The target is a bacterial PilT protein domain protein.

Target sequence: MKTYQIIIDTNVFVAALRSKNGASFRLLNLLKEKDARFKINVSTSIVLEYEAVLKREIHRQGKNLSIIDKFIDDLVACANRHQIFYLLRPHLKDADDDFILELAFSCSADYIITYNTKNFIRANAFGVSIMNPKDFLKEIGEI

Starting binder sequence: DKEKERLFEDFERYIAALKAQGIISKEMFDELLRQLREAGRKSKTAEEALAAYYQIFKKNKRIKSYMSRFFVIMFYRIMN

Predicted structure:
């Protein structure tokens, strides 16, 4: 059976923290169970964003930030980690920095799972499918 | 197509820098350049060429991590 290489946008984890009744939360549980149908891919940049954004969300909810420390440790333990090298100082120093696309190209991702699908849709030309969590769960036969 | 030709020149320059830094061999550089030329010849637009170029580099795991940021730059210039 094929193991899909995926990237999960931070907004999906934020949604999972806000509701236990949705596709994002179900996807998070499949990650925790180390589901064999897919493998999450990360870089240092996306992990740092996960930490910063999810800690901000947990703080807003009035909950203990250590929940995120454990989540990040568990996530990294089950992820493929990728180093991204650059030879020249590119012009990606401003708001155009897109470490999600950078990671997708580096790991030849099959899917980017995000609620912001229109930002990534043109990556279809490179064979990267863009889906929200519900559509991805359907794609892999979970729902 | 001026945009397509400029795209090829940008790729050529970048892989030449990879060769100069010892990241790719002369043999690999020559083969990549041949494949880029062929893919560019078969492509009608810069958009088509960029997608075809990505497929060339997708095959080489070692080079992909050096190319990913460059691809993001080209992606925003051409496709976004």
């Amino acid at each position: 059976m094929k193991t899909y290489q995926i990237i999960i946008d931070t907004n999906v984890f934020v949604a999972a923290l806000r509701s236990k009744n949705g596709a994002s939360f179900r996807l998070l549980n499949l990650l925790k169970e180390k589901d064999a149908r897919f493998k999450i891919n990360v870089s240092t940049s996306i992990v740092l964003e996960y930490e910063a954004v999810l800690k901000r969300e947990i703080h807003r909810q009035g909950k203990n930030l250590s929940i995120i420390d454990k989540f990040i440790d568990d996530l990294v333990a089950c992820a493929n980690r990728h180093q991204i090298f650059y030879l020249l100082r590119p012009h990606l120093k401003d708001a155009d920095d897109d470490f999600i696309l950078e990671l997708a190209f580096s790991c030849s991702a099959d899917y980017i799972i995000t609620y912001n699908t229109k930002n990534f849709i043109r990556a279809n030309a490179f064979g990267v499918s863009i889906m929200n969590p519900k559509d991805f769960l359907k794609e892999i036969g979970e729902i | 197509d001026k945009e397509k030709e400029r795209l090829f020149e940008d790729f050529e320059r970048y892989i030449a820098a990879l060769k100069a830094q010892g990241i790719i061999s002369k043999e690999m550089f020559d083969e990549l350049l041949r494949q880029l030329r062929e893919a560019g010849r078969k492509s009608k637009t810069a958009e088509e060429a960029l997608a075809a170029y990505y497929q060339i580099f997708k095959k080489n795991k070692r080079i992909k991590s050096y190319m990913s940021r460059f691809f993001v730059i080209m992606f925003y210039r051409i496709m976004n």

Every structure and binding outcome here is computed rather than measured.

What's the verdict on the binder swap S65→A, with the starting design as the baseline?

Prediction: Neutral, with modelled binding about unchanged. Serine and alanine both rest against target F85 and share a backbone-to-backbone hydrogen bond with it, which needs no side-chain hydroxyl. The baseline keeps S65.

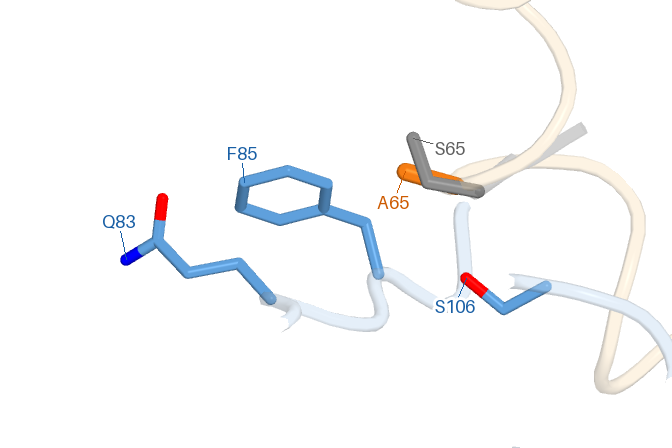
S65→A near target Q83, F85 and S106, with the old side chain gray, the new one orange and target residues blue. Throughout, dashed lines are the polar contacts of just the one model drawn; the discussion ignores those that don't recur across predictions.

Is the Y54→W/K58→Y design worse at binding than the baseline?

Prediction: No, they are computed to be comparable. W54 preserves the aromatic packing on target F105 and F126, while Y58 only grazes target S108, where the lysine packed. Binder F70 and F71 gain contacts without a net benefit, and neither swap is kept.

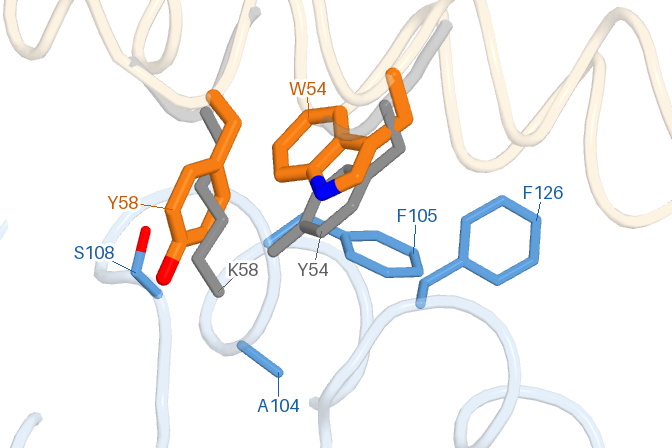
Y54→W/K58→Y beside target A104, F105, S108 and F126.

If we introduce E47→D/L50→F, should we expect the binder to improve?

Prediction: No, expect a decline. In the baseline, E47 forms a salt bridge with target R122 and L50 lies against target F126. A shorter acid and a bulkier ring might fit poorly, but this design has no reliable pose in which to check either idea. The baseline stands.

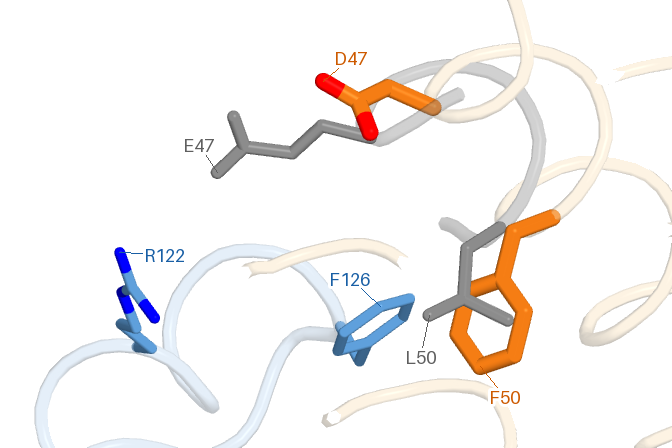
E47→D/L50→F with target R122 and F126.

What's the verdict on R13→E/A51→V?

Prediction: Strongly favourable, with much better modelled binding. On helix 3, V51 meets target A125 and F126 as alanine did, perhaps filling the space more fully. Binder position 13 has no steady target contact before or after, while I23 and F70 pick up target L87 and Y86, respectively. The credit cannot be divided, and both swaps enter the baseline.

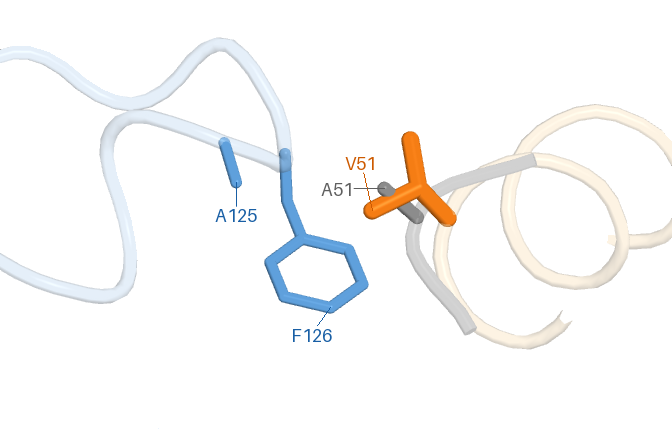
A51→V against target A125 and F126.

Does the K64→E/F71→Y design bind worse than the baseline?

Prediction: Yes, it is expected to be worse. E64 still touches target S106 and hydrogen-bonds to target S108, but loses the lysine's bond to the S106 backbone. Y71 stays on target F105. The lost bond or the added hydroxyl may outweigh the salt bridges gained elsewhere. Both swaps are dropped.

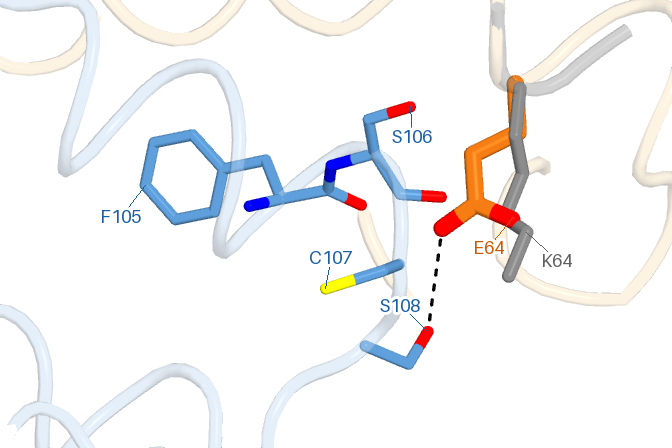
K64→E beside target F105, S106, C107 and S108.

If we introduce V51→I/I73→V, should we expect an improvement?

Prediction: Yes, improvement is expected. I51 stays on target A125 and F126, while V73 gives up target Y86 and only brushes target L92 and K93. Binder Y14 and Q21 also lose packing, so the contacts do not explain the gain. This design becomes the baseline.

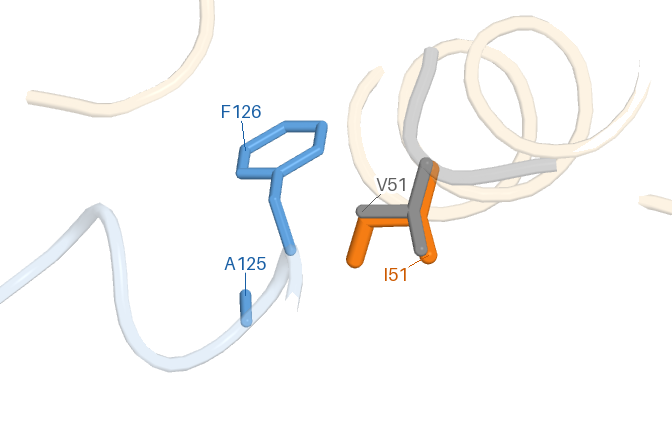
V51→I against target A125 and F126.

What's the verdict on L18→R/Y54→H?

Prediction: Very unfavourable, with far weaker binding expected. The baseline sets L18 on target L87, and Y54 on target F105 and F126. A charge and a smaller, more polar ring plausibly suit these greasy surfaces badly, though the new design cannot be placed with confidence. Neither swap is kept.

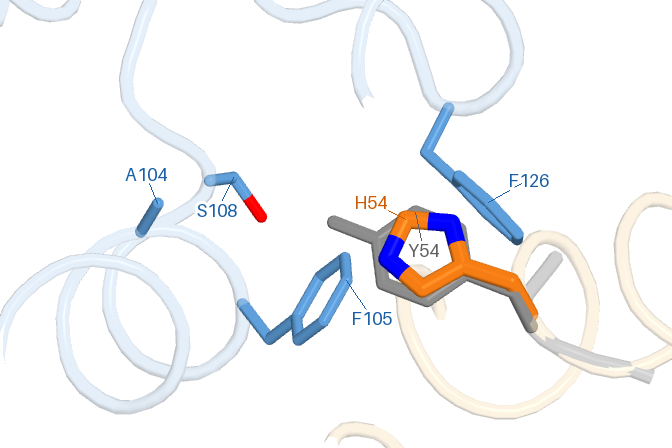
Y54→H with target A104, F105, S108 and F126.

Is the Y54→F/S65→A design worse at binding than the baseline?

Prediction: Yes, modelled binding is weaker. F54 keeps target F105 and F126, and A65 keeps target F85, so the contacts show no cause. Since S65→A alone is neutral in the starting design, suspicion falls on the loss of the tyrosine hydroxyl. The baseline is unchanged.

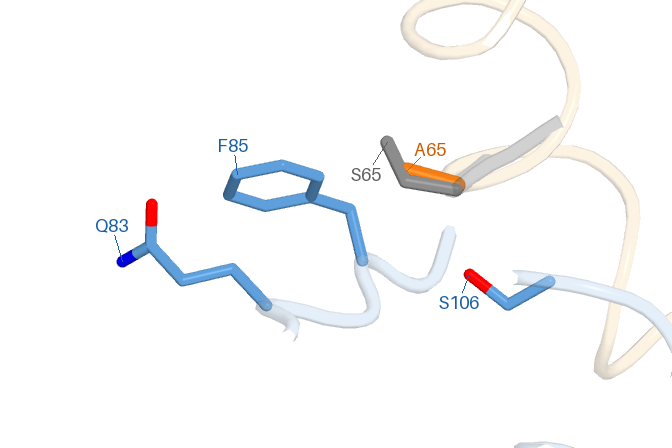
S65→A near target Q83, F85 and S106.

If we introduce Y14→R/V72→S, should we expect the binder to improve?

Prediction: No, expect a steep decline. Y14 covers target L87, P90 and L92, whereas arginine retains only L87. V72 nestles among target D98, L101, E102 and F105, whereas serine reaches only E102. Both swaps shed nonpolar packing, a likely cause, and both are discarded.

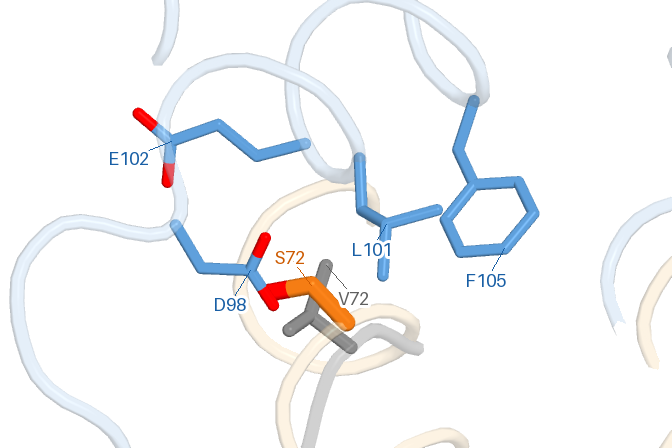
V72→S among target D98, L101, E102 and F105.

What's the verdict on F70→K/F75→D?

Prediction: Very unfavourable, with much weaker computed binding. In the baseline, F70 touches target L92, and F75 sits among target L101, F105, R122, A123 and F126. Burying a carboxylate in that largely hydrophobic pocket is probably costly, but there is no dependable pose and K70 may contribute. The baseline stands.

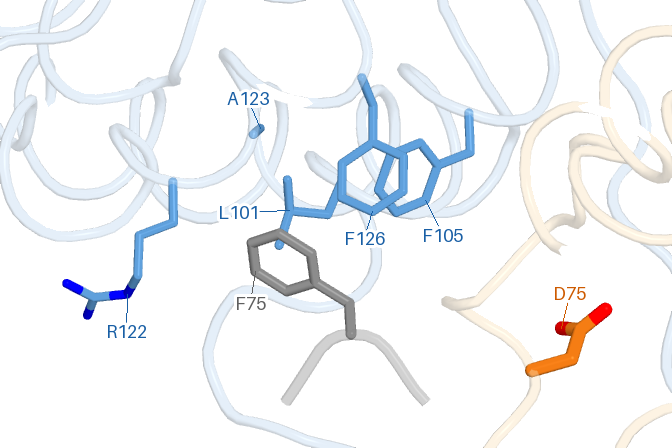
F75→D, laid onto the earlier design's pose, with target L101, F105, R122, A123 and F126.

Does the Y66→S/F75→L design bind worse than the baseline?

Prediction: Yes, it is expected to be far worse. L75 no longer reaches target L101 or A123, suggesting that it underfills the pocket. S66 still touches target F85 but has much less surface to offer. Binder M79 also loses its backbone hydrogen bond to target R122. Despite new contacts elsewhere, neither swap survives.

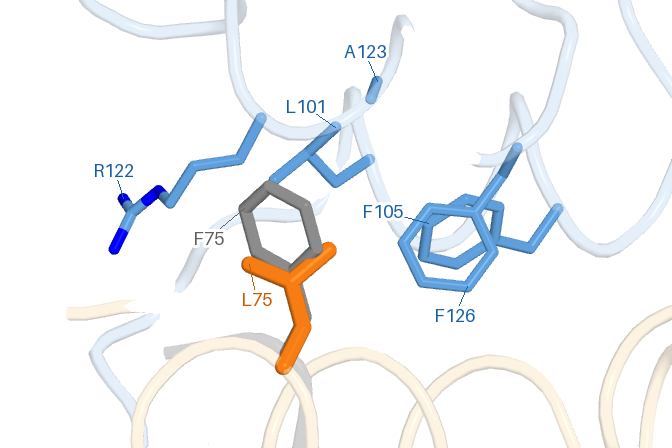
F75→L among target L101, F105, R122, A123 and F126.

If we introduce Y54→W/M79→W, should we expect an improvement?

Prediction: No, expect a decline. W54 holds on to target F105 and F126, while W79 leans on target R122 and F126 without methionine's backbone bond to R122. Binder F75 loses target F105, so the large rings may be crowding this patch. The baseline stays.

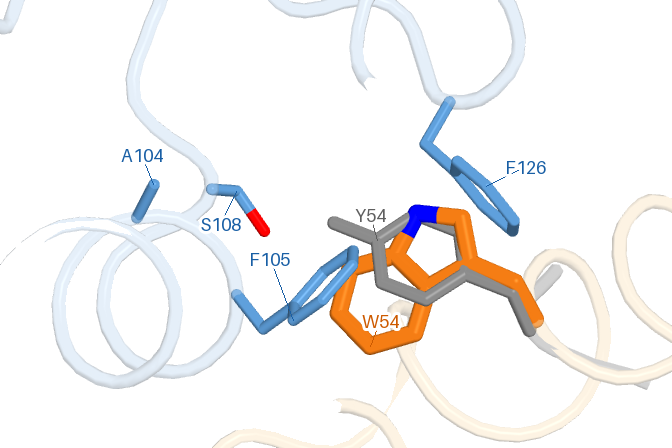
Y54→W beside target A104, F105, S108 and F126.

What's the verdict on I51→V/K64→L?

Prediction: Favourable, as modelled binding improves. V51 retains target A125 and F126. L64 rests on target S106 without the lysine's hydrogen bonds, but binder Y54 now bonds to the target F105 backbone, and binder K61 to target H82. The binder may be seating better, though neither swap is isolated. Both join the baseline.

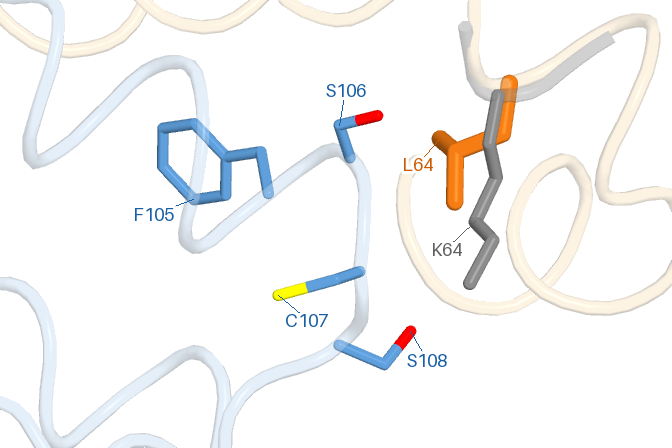
K64→L beside target F105, S106, C107 and S108.

Is the Y66→R design worse at binding than the baseline?

Prediction: Yes, computed binding is far weaker. Arginine still meets target F85, but a flexible, charged chain seems a poor substitute for an aromatic ring there. Binder Y14 also loses target P90, and hydrogen bonds to target R89 and H82 disappear. The baseline keeps Y66.

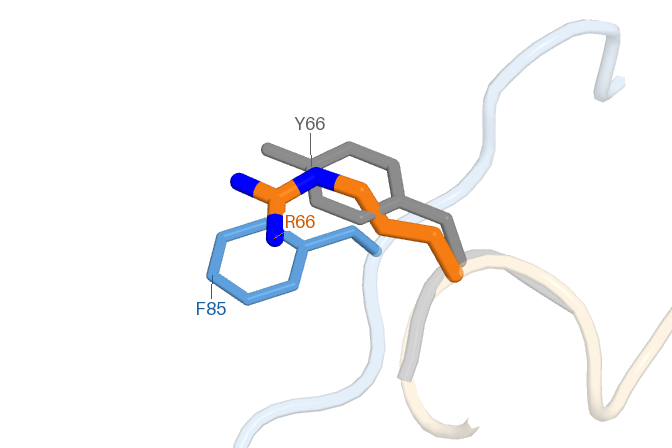
Y66→R against target F85.

If we introduce Y14→M/V51→D, should we expect the binder to improve?

Prediction: No, expect a large decline. M14 leaves target L87, P90 and L92 for target R89. D51 loses target A125 and puts a charge against target F126, while binder E47 loses its salt bridge to target R122. Either disrupted hydrophobic patch could be responsible, and both swaps are dropped.

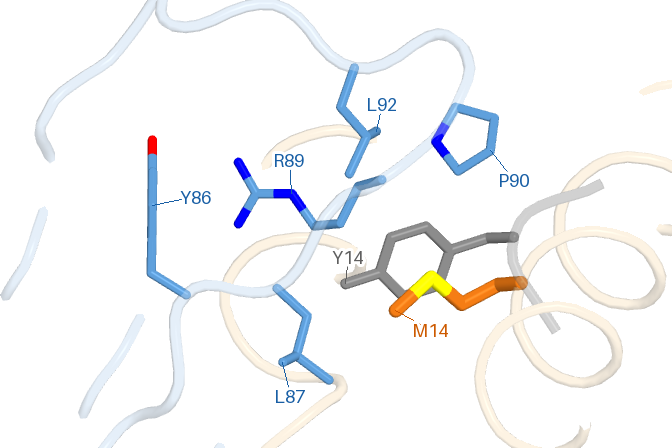
Y14→M with target Y86, L87, R89, P90 and L92.

What's the verdict on R69→H/V72→F?

Prediction: Very unfavourable, with far weaker binding expected. H69 trades the salt bridge with target E102 for a hydrogen bond and no longer reaches target L92. F72 keeps valine's partners, but its bulk may shift the binder, whose Y14 slips off target P90 and L92. The baseline is retained.

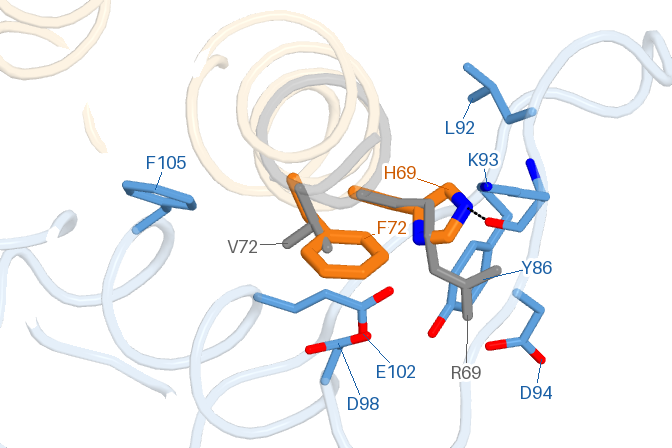
R69→H/V72→F with target Y86, L92, D98, E102 and F105.

Does the F70→L design bind worse than the baseline?

Prediction: No, it is expected to bind better. Leucine only skims target L92, where phenylalanine packed. Binder Y14 gains a hydrogen bond to the target L87 backbone as binder Q21 loses one to target R89. The smaller side chain may let helix 1 settle differently against this loop. The swap enters the baseline.

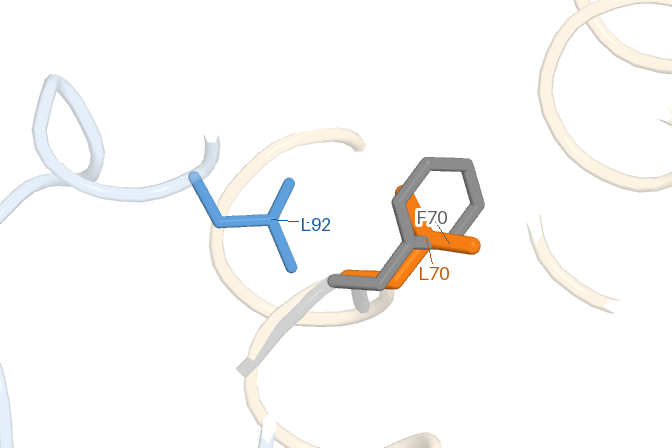
F70→L near target L92.

If we introduce V72→L, should we expect an improvement?

Prediction: No, expect no meaningful change. Leucine keeps target L101 and exchanges target E102 and F105 for D98, apparently an even trade. The baseline keeps V72.

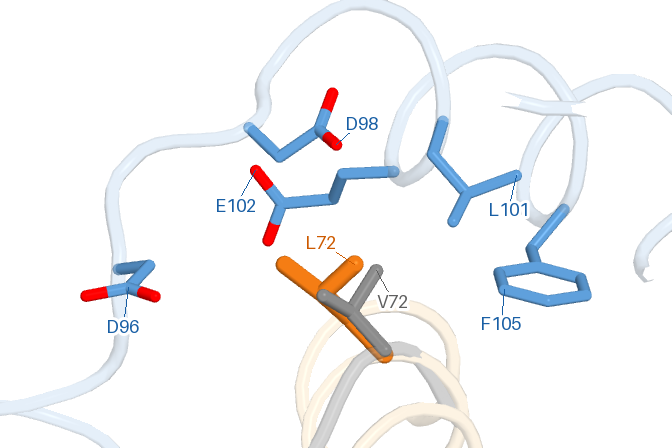
V72→L with target D96, D98, L101, E102 and F105.

The best design overall carries R13→E/A51→V/K64→L/F70→L/I73→V. It has a confidently modelled interface and is predicted to bind far better than the starting design.

Final sequence: DKEKERLFEDFEEYIAALKAQGIISKEMFDELLRQLREAGRKSKTAEEALVAYYQIFKKNKRILSYMSRLFVVMFYRIMN

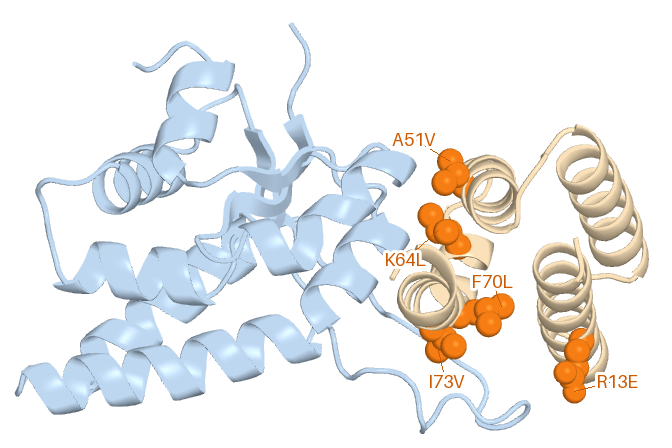
The final complex, with the target pale blue, the binder pale orange and side chains that differ from the start as orange spheres.

The predictions favour a binder that covers the target's helical patch of L101, F105, A125 and F126 with well-fitted hydrophobic groups. On the binder, that means phenylalanine at 75, tyrosine at 54, valine or isoleucine at 51 and valine or leucine at 72, flanked by L50 and M79. Along the target loop from F85 to L92, they favour binder Y66, Y14 and L18, with serine or alanine at 65 making the backbone hydrogen bond. Binder R69 supplies a salt bridge to target E102, and leucine suits binder positions 64 and 70.

They disfavour charged or small polar replacements at binder positions 14, 18, 51, 66, 72 and 75, a smaller side chain at 75, and large rings at 50, 72 or 79. Most of these preferences are inferred from paired swaps, and the most direct evidence is for tyrosine over arginine at 66 and leucine over phenylalanine at 70.